# Side-chain swaps in a nanobody against a YARHG domain-containing protein

The target was a YARHG domain-containing protein from Hyphomicrobiales, or possibly one domain of it: MPRLLMISLCLSLSTAPAFAQALCDEMWAERNAIYFDAGYCFKTTRAKAAFGDNADCRYDNIADVPLTARNRADIADILQRERSAGCPR

The starting binder was a nanobody: QVQLVESGGGLVQAGGSLRLSCVVSGSTDNADAYGWYRQAPGKQRELVAAIYGEGVTYYVDSVKGRFTISKDNAKKTVYLQMNSLKPEDTADYFCNLKFRGSGYEDVWGQGTQVTVSS

Predicted complex (target, then binder):
């Protein structure tokens, strides 16, 4: 009877929640700074609190934000890092 | 060849202030963001504040309203003004530079110690 199934479970999880949230907040901020600079008008309370209303924003629809090829590549990389870290949507 | 050198750390009483400086040498042509991170004993390094691109700033909740990040492009220096310091702010503080694009490694300074006594 394999007793080995239960041993490898939980040791590395115990410190993750606070560190994971801080890392996720960092990546979220990095990504949204690109949108802020490109003129996106933030919708969520979180983004408005973190970055302000951006009184000079011009684009209400995220699809209309004029992202450069470099912007799009950077956002895609950050999103991949968020997914790999298990960051909440 | 980019190097970051922090200064301004020290011992301060709770409620006091410090200003950290980070002098940048070398090319910053592809710079994306500067950040201040801190690492307390037995803890992992964490972001404190960041300044992006043309001056957009971000702060973690624990320092909002107390700390201010800024940069002086002419002096190639990034600052962290730390007011209303608490014992919980005791840590090594590190300056960081991120470059735009994948495949570029961040640059880190060697750190400056901040100790806040009660």
């Amino acid at each position: 009877m394999p007793r080995l199934l239960m041993i490898s479970l939980c040791l590395s999880l115990s410190t993750a929640p606070a560190f994971a949230q801080a890392l996720c907040d960092e990546m979220w901020a990095e990504r949204n700074a690109i949108y802020f600079d490109a003129g996106y008008c933030f919708k969520t309370t979180r983004a408005k609190a973190a970055f302000g209303d951006n009184a000079d924003c011009r684009y209400d629809n995220i699809a209309d934000v004029p992202l450069t090829a470099r912007n799009r590549a950077d956002i895609a990389d950050i999103l991949q890092r968020e997914r790999s870290a298990g960051c909440p949507r | 060849q980019v190097q970051l050198v922090e200064s301004g750390g020290g011992l301060v009483q709770a409620g006091g202030s410090l200003r950290l400086s980070c002098v940048v040498s070398g090319s910053t042509d592809n710079a994306d963001a500067y950040g201040w991170y801190r690492q307390a004993p037995g803890k992992q390094r964490e972001l404190v504040a960041a300044i992006y691109g043309e001056g957009v700033t971000y702060y973690v909740d624990s320092v909002k309203g107390r700390f201010t990040i800024s940069k002086d492009n002419a002096k190639k220096t990034v600052y962290l003004q730390m007011n209303s310091l608490k014992p919980e702010d005791t840590a090594d503080y590190f300056c960081n530079l991120k470059f735009r694009g994948s495949g570029y490694e961040d640059v880190w300074g060697q750190g400056t110690q901040v100790t806040v006594s009660s």

The site was helical, with acidic target residues such as Glu26, Glu30 and Asp37 lying among alanines and aromatic rings. The starting nanobody met it with all three binding loops (CDR1, CDR2 and CDR3) and part of its framework. Numbering runs sequentially along each chain rather than by an antibody scheme, and residues belong to the binder unless assigned to the target. All structures and outcomes here were computed predictions, not laboratory measurements.

1. With tyrosine 58 swapped to phenylalanine, the binder was predicted to grip the target far worse than the starting design. In CDR2, Tyr58 had rested against target Ala29 and Ala50, whereas the variant could not be placed reliably. The swap removed only a hydroxyl, suggesting that this group mattered even without a modelled hydrogen bond to the target.

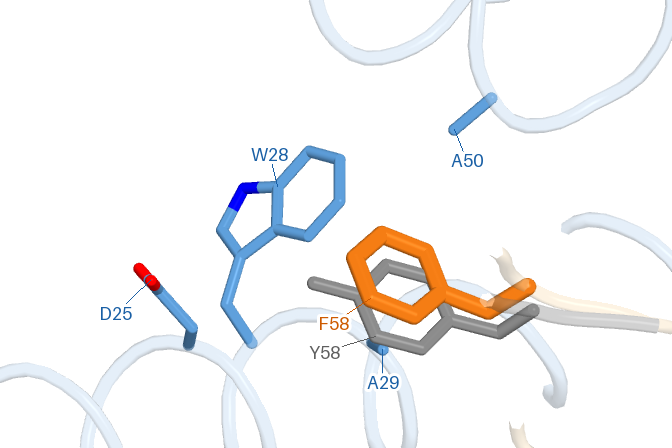
Tyrosine 58 to phenylalanine near target Asp25, Trp28, Ala29 and Ala50, with the old side chain gray, the new one orange and target residues blue. Each close-up shows one of several predicted models, with close polar atoms joined by dashes; a bond that most other predictions lack is treated as absent in the text.

2. With asparagine 30 changed to serine and serine 102 to phenylalanine, interaction was predicted to be disfavoured. Asn30 in CDR1 had hydrogen-bonded to target Arg70, and Ser102 in CDR3 had grazed target Asp77. No dependable pose emerged, and the effects of shortening one side chain and enlarging the other could not be separated.

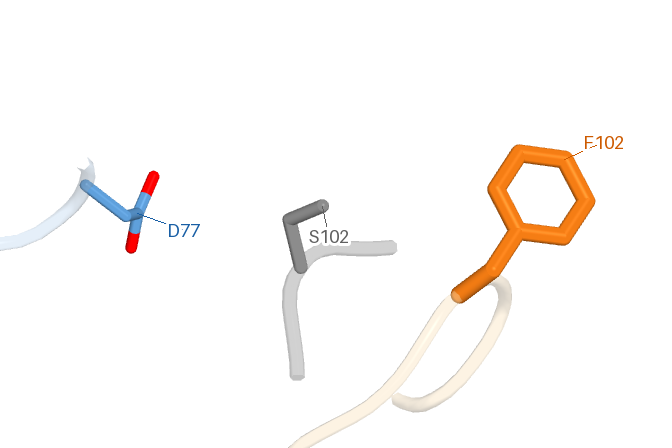
Serine 102 to phenylalanine, laid onto the earlier pose beside target Asp77.

3. After the swap of glutamate 54 to aspartate, the binder showed a large loss in computed affinity. Glu54 in CDR2 had sat near another negative charge, target Asp37. Aspartate kept that charge on a shorter side chain, perhaps less able to turn away, but there was no trustworthy pose to check.

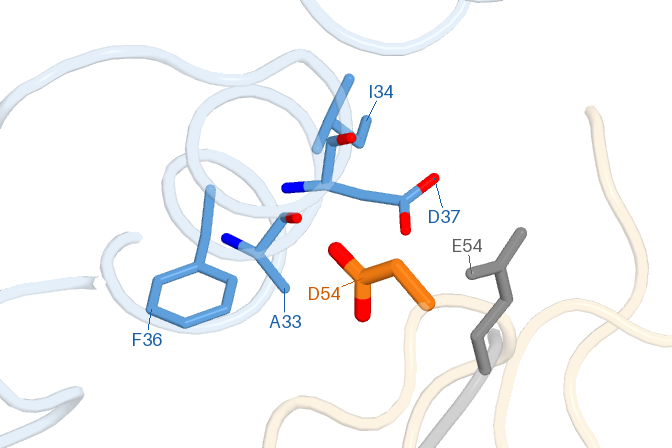
Glutamate 54 to aspartate, laid onto the earlier pose near target Ala33, Ile34, Phe36 and Asp37.

4. With tyrosine 52 swapped to phenylalanine, the binder was predicted to grip better, and this design became the running best. The CDR2 ring kept its contacts with target Glu30 and Ala33 and added target Ala29, plausibly because a less polar ring suited the alanine surface. The pose shifted, bringing framework Tyr37, Gln44 and Arg45 against target Ala22, Ala18 and Phe19, respectively. Gln44 left target Phe19, and Asn30 lost its bond to target Arg70.

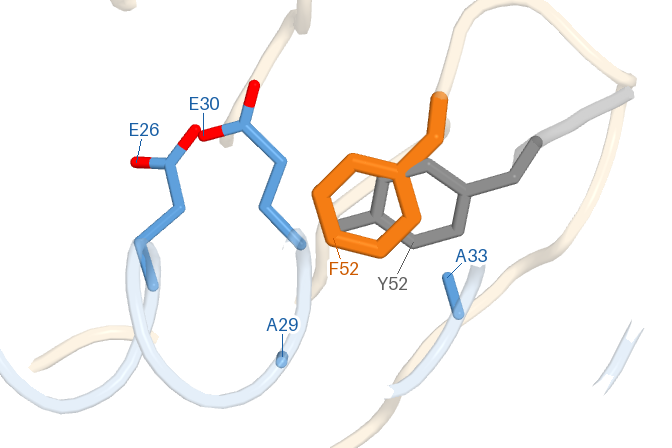
Tyrosine 52 to phenylalanine beside target Glu26, Ala29, Glu30 and Ala33.

5. In the glycine 53 to leucine variant, modelled interaction was strongly disfavoured. Gly53 in CDR2 had made no lasting target contact, and the variant found no convincing placement, so the contacts left this loss unexplained.

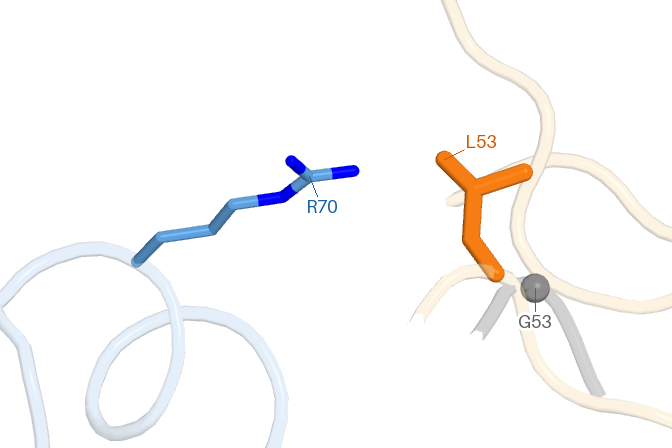
Glycine 53 to leucine, shown with target Arg70.

6. After the swap of tyrosine 34 to lysine, predicted affinity fell below that of the running best. Neither residue at this CDR1 position touched the target consistently. Elsewhere, Arg100 gained a salt bridge to target Glu30, Tyr104 met target Arg81, and two like-charge pairings disappeared. These apparently helpful changes did not explain the loss, though the tyrosine may have supported the binder's own loops.

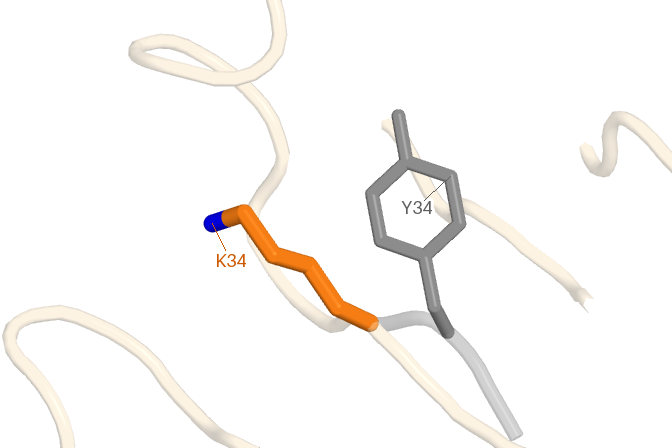
Tyrosine 34 to lysine, with no target residue close enough to draw.

7. With glutamate 54 swapped to aspartate, now alongside Phe52, the binder was predicted to grip far worse. Glu54 had lain against target Asp37, and the variant had no reliable pose. Since charge was unchanged, this repeated loss pointed to side-chain length or loop shape.

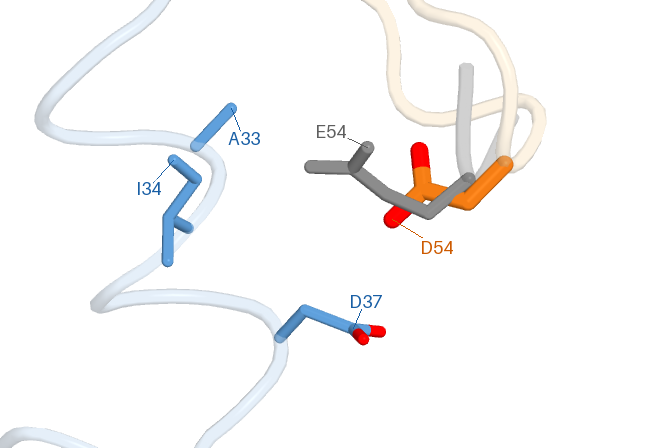
Glutamate 54 to aspartate, laid onto the earlier pose near target Ala33, Ile34 and Asp37.

8. In the glycine 101 to valine variant, interaction was expected to be disfavoured. Neither residue held a steady target contact, although neighbouring Arg100 gained one with target Asp74. The contacts offered no clear cause, but branched valine may have restricted a CDR3 backbone shape that glycine allowed.

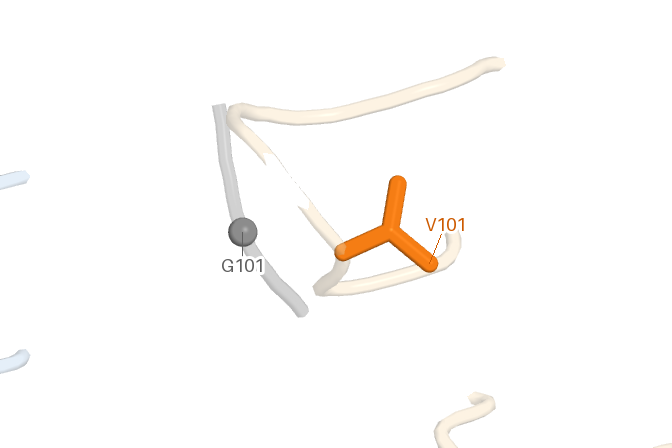
Glycine 101 to valine, with the old binder laid onto the new pose and no target residue in range.

9. After swaps of aspartate 32 to histidine and lysine 98 to arginine, the binder gained predicted affinity, and both were carried forward. In CDR1, Asp32 had faced the like charge of target Glu30, whereas His32 touched and hydrogen-bonded to it. In CDR3, Lys98 had formed a salt bridge with target Glu26, while Arg98 bridged both target Glu26 and Glu30, despite approaching the positive target Arg81. Arg100 also gained a salt bridge to target Asp74. The pair probably matched the acidic surface better, but neither swap could be credited alone.

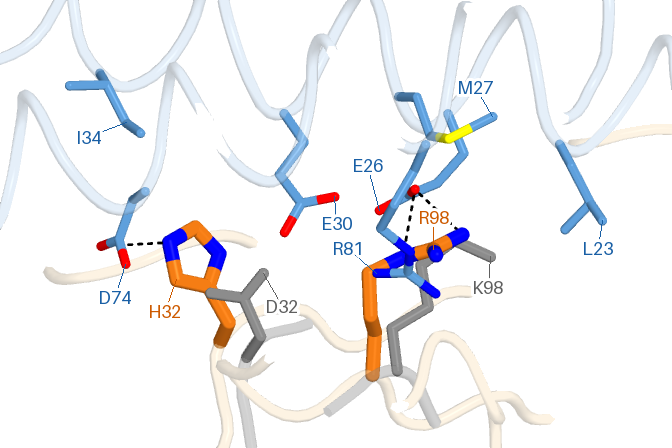
Aspartate 32 to histidine and lysine 98 to arginine, with target residues including Glu26, Glu30, Asp74 and Arg81.

10. With glycine 53 swapped to leucine on this new background, the binder was predicted to grip better, and Leu53 joined the running best. Neither residue made a persistent target contact, so the gain had no direct explanation. The same swap had fared far worse before His32 and Arg98 arrived, suggesting that its effect depended on the surrounding interface.

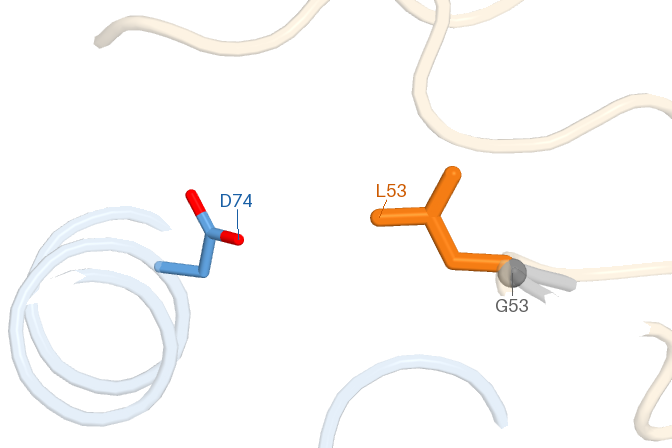
Glycine 53 to leucine, shown with target Asp74.

11. In the threonine 57 to phenylalanine variant, computed interaction was disfavoured. Thr57 in CDR2 had brushed target Phe51, and the larger ring only skimmed target Ala50 and Phe51. Tyr37 and Leu53 gained contacts, but Glu54 left target Asp37 and His32 lost a hydrogen bond that it had by then formed with target Asp74. The added bulk may have disturbed the loops for little return.

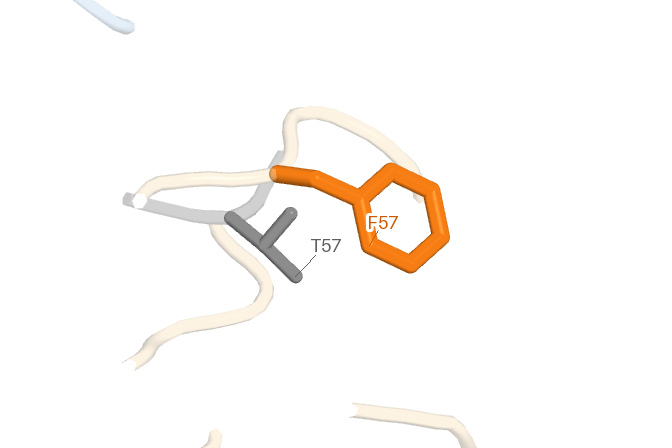
Threonine 57 to phenylalanine, with no target residue near enough to show.

12. After swaps of histidine 32 to aspartate and glycine 101 to phenylalanine, predicted affinity dropped sharply. His32 had hydrogen-bonded to target Glu30 and Asp74, and Gly101 had made a backbone hydrogen bond with target Asp77. The variant could not be positioned with confidence. Returning a negative charge to this acidic patch was a plausible cause, though the design did not isolate it.

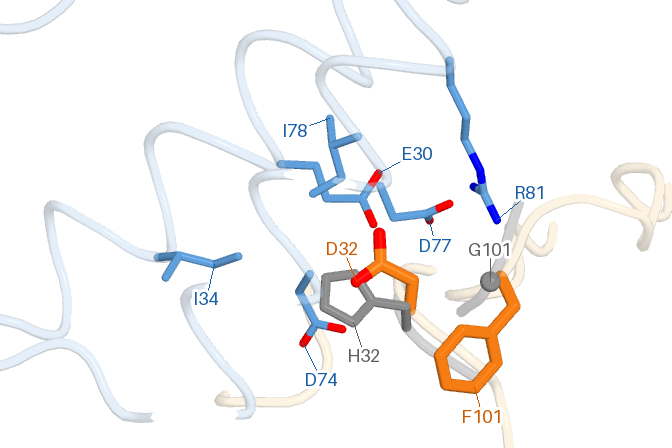
Histidine 32 to aspartate and glycine 101 to phenylalanine, laid onto the earlier pose with target residues including Glu30, Asp74 and Asp77.

13. With alanine 33 swapped to histidine, the binder was expected to grip worse. Ala33 in CDR1 had only just reached target Glu26 and Glu30, whereas His33 hydrogen-bonded to the first and pressed against the second. Tyr37 also bonded to target Glu26. However, Arg98 lost its salt bridge to target Glu30 and His32 its bond to target Asp74, so the new contacts may have displaced more valuable ones.

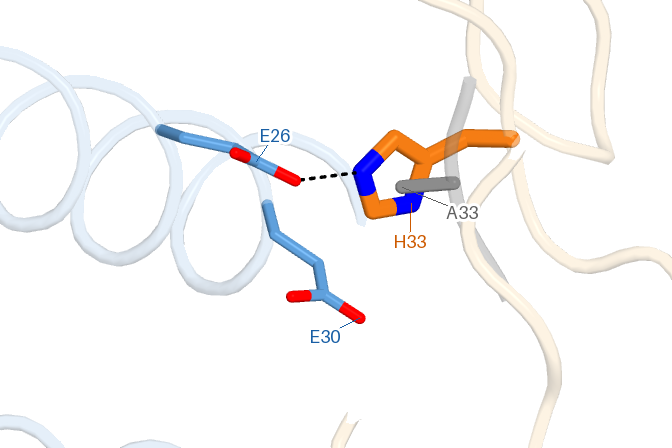
Alanine 33 to histidine beside target Glu26 and Glu30.

14. In the arginine 100 to tyrosine variant, interaction was predicted to be heavily disfavoured. Both CDR3 side chains lay against target Arg70 and Asp74, but tyrosine replaced the salt bridge to the latter with a hydrogen bond, and His32 lost its bond to the same residue. Pairing with this acid apparently mattered more than relieving repulsion from target Arg70.

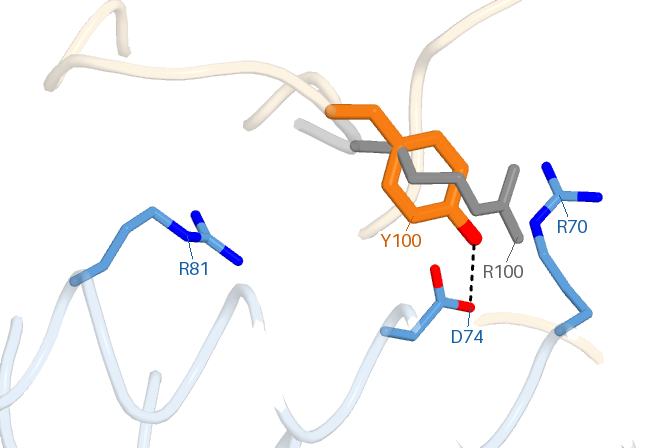
Arginine 100 to tyrosine near target Arg70, Asp74 and Arg81.

15. After the swap of tyrosine 58 to phenylalanine, the binder showed a large loss in modelled affinity relative to the running best. Tyr58 had contacted target Trp28, Ala29 and Ala50, while Phe58 retained only the alanines. The hydroxyl may have helped seat the ring or extend its reach, consistent with the first design.

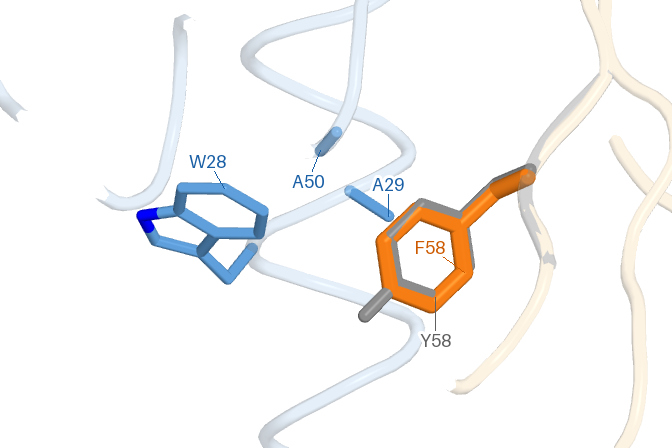
Tyrosine 58 to phenylalanine beside target Trp28, Ala29 and Ala50.

16. With glycine 55 swapped to threonine and glycine 101 to phenylalanine, the binder was predicted to grip about the same, and neither swap was kept. Thr55 in CDR2 lightly touched target Asp37, where glycine had made no stable contact, and Phe101 gave up the backbone bond with target Asp77. As the pose shifted, Tyr37, Gln44 and Leu53 gained contacts while His32 and Leu47 each lost one, perhaps balancing out.

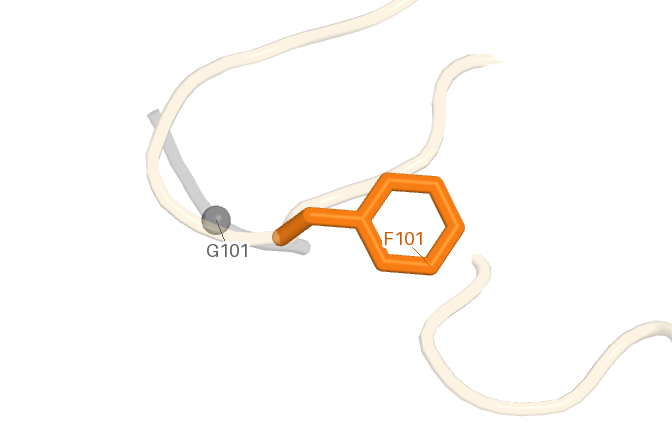
Glycine 101 to phenylalanine, with the old binder laid onto the new pose and no target residue in range.

17. In the phenylalanine 52 to isoleucine variant, computed interaction was strongly disfavoured. Ile52 touched the same target residues, Ala29, Glu30 and Ala33, and Tyr37 and Leu53 gained contacts, but His32 lost its hydrogen bonds to target Glu30 and Asp74. A flat ring may have positioned the loops in a way that a branched hydrophobic side chain could not.

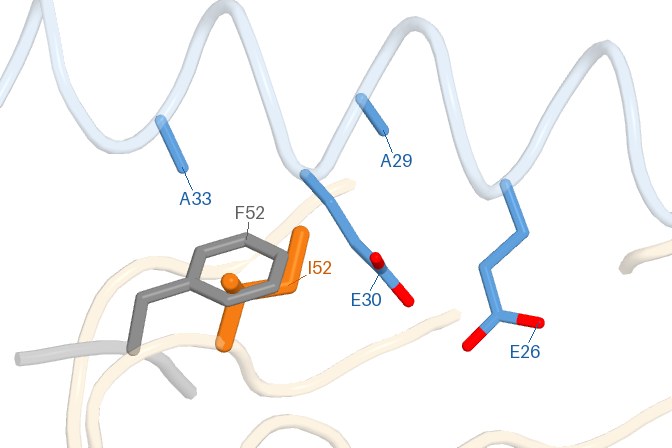
Phenylalanine 52 to isoleucine beside target Glu26, Ala29, Glu30 and Ala33.

The best overall was design 10, carrying His32, Phe52, Leu53 and Arg98. It was predicted to bind far better than the start, with moderate confidence in its modelled interface.

Its sequence was: QVQLVESGGGLVQAGGSLRLSCVVSGSTDNAHAYGWYRQAPGKQRELVAAIFLEGVTYYVDSVKGRFTISKDNAKKTVYLQMNSLKPEDTADYFCNLRFRGSGYEDVWGQGTQVTVSS

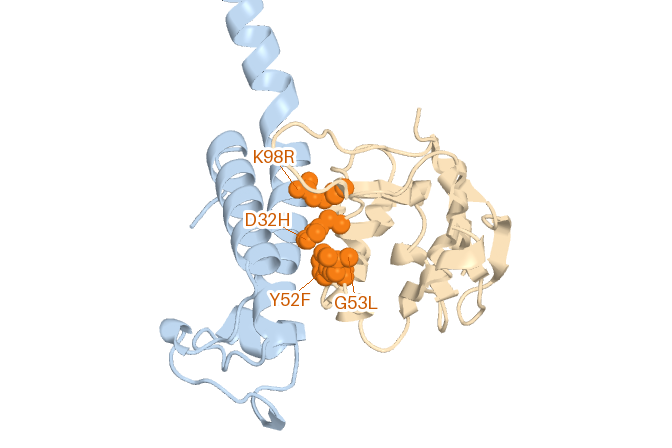
The final complex, with the target pale blue, the binder pale orange and side chains that differ from the start as orange spheres.

Against the target's acidic residues, the predictions favoured positive charges and hydrogen-bond donors: Arg98 for target Glu26 and Glu30, His32 for target Glu30 and Asp74, and Arg100 for target Asp74. Over the target's alanines they favoured particular aromatic rings, phenylalanine at binder position 52 and tyrosine at 58. Val56, framework packing and CDR3 backbone bonds with target Asp77 extended the interface, while Leu53 helped only once His32 and Arg98 were present.

The predictions argued against shortening Glu54, removing the Tyr58 hydroxyl or the Phe52 ring, neutralising Arg100 and, less certainly, placing an acid at position 32. Lysine at 34 and the bulkier His33, Phe57 and Val101 also lowered predicted affinity, even though each brought new contacts somewhere in the interface.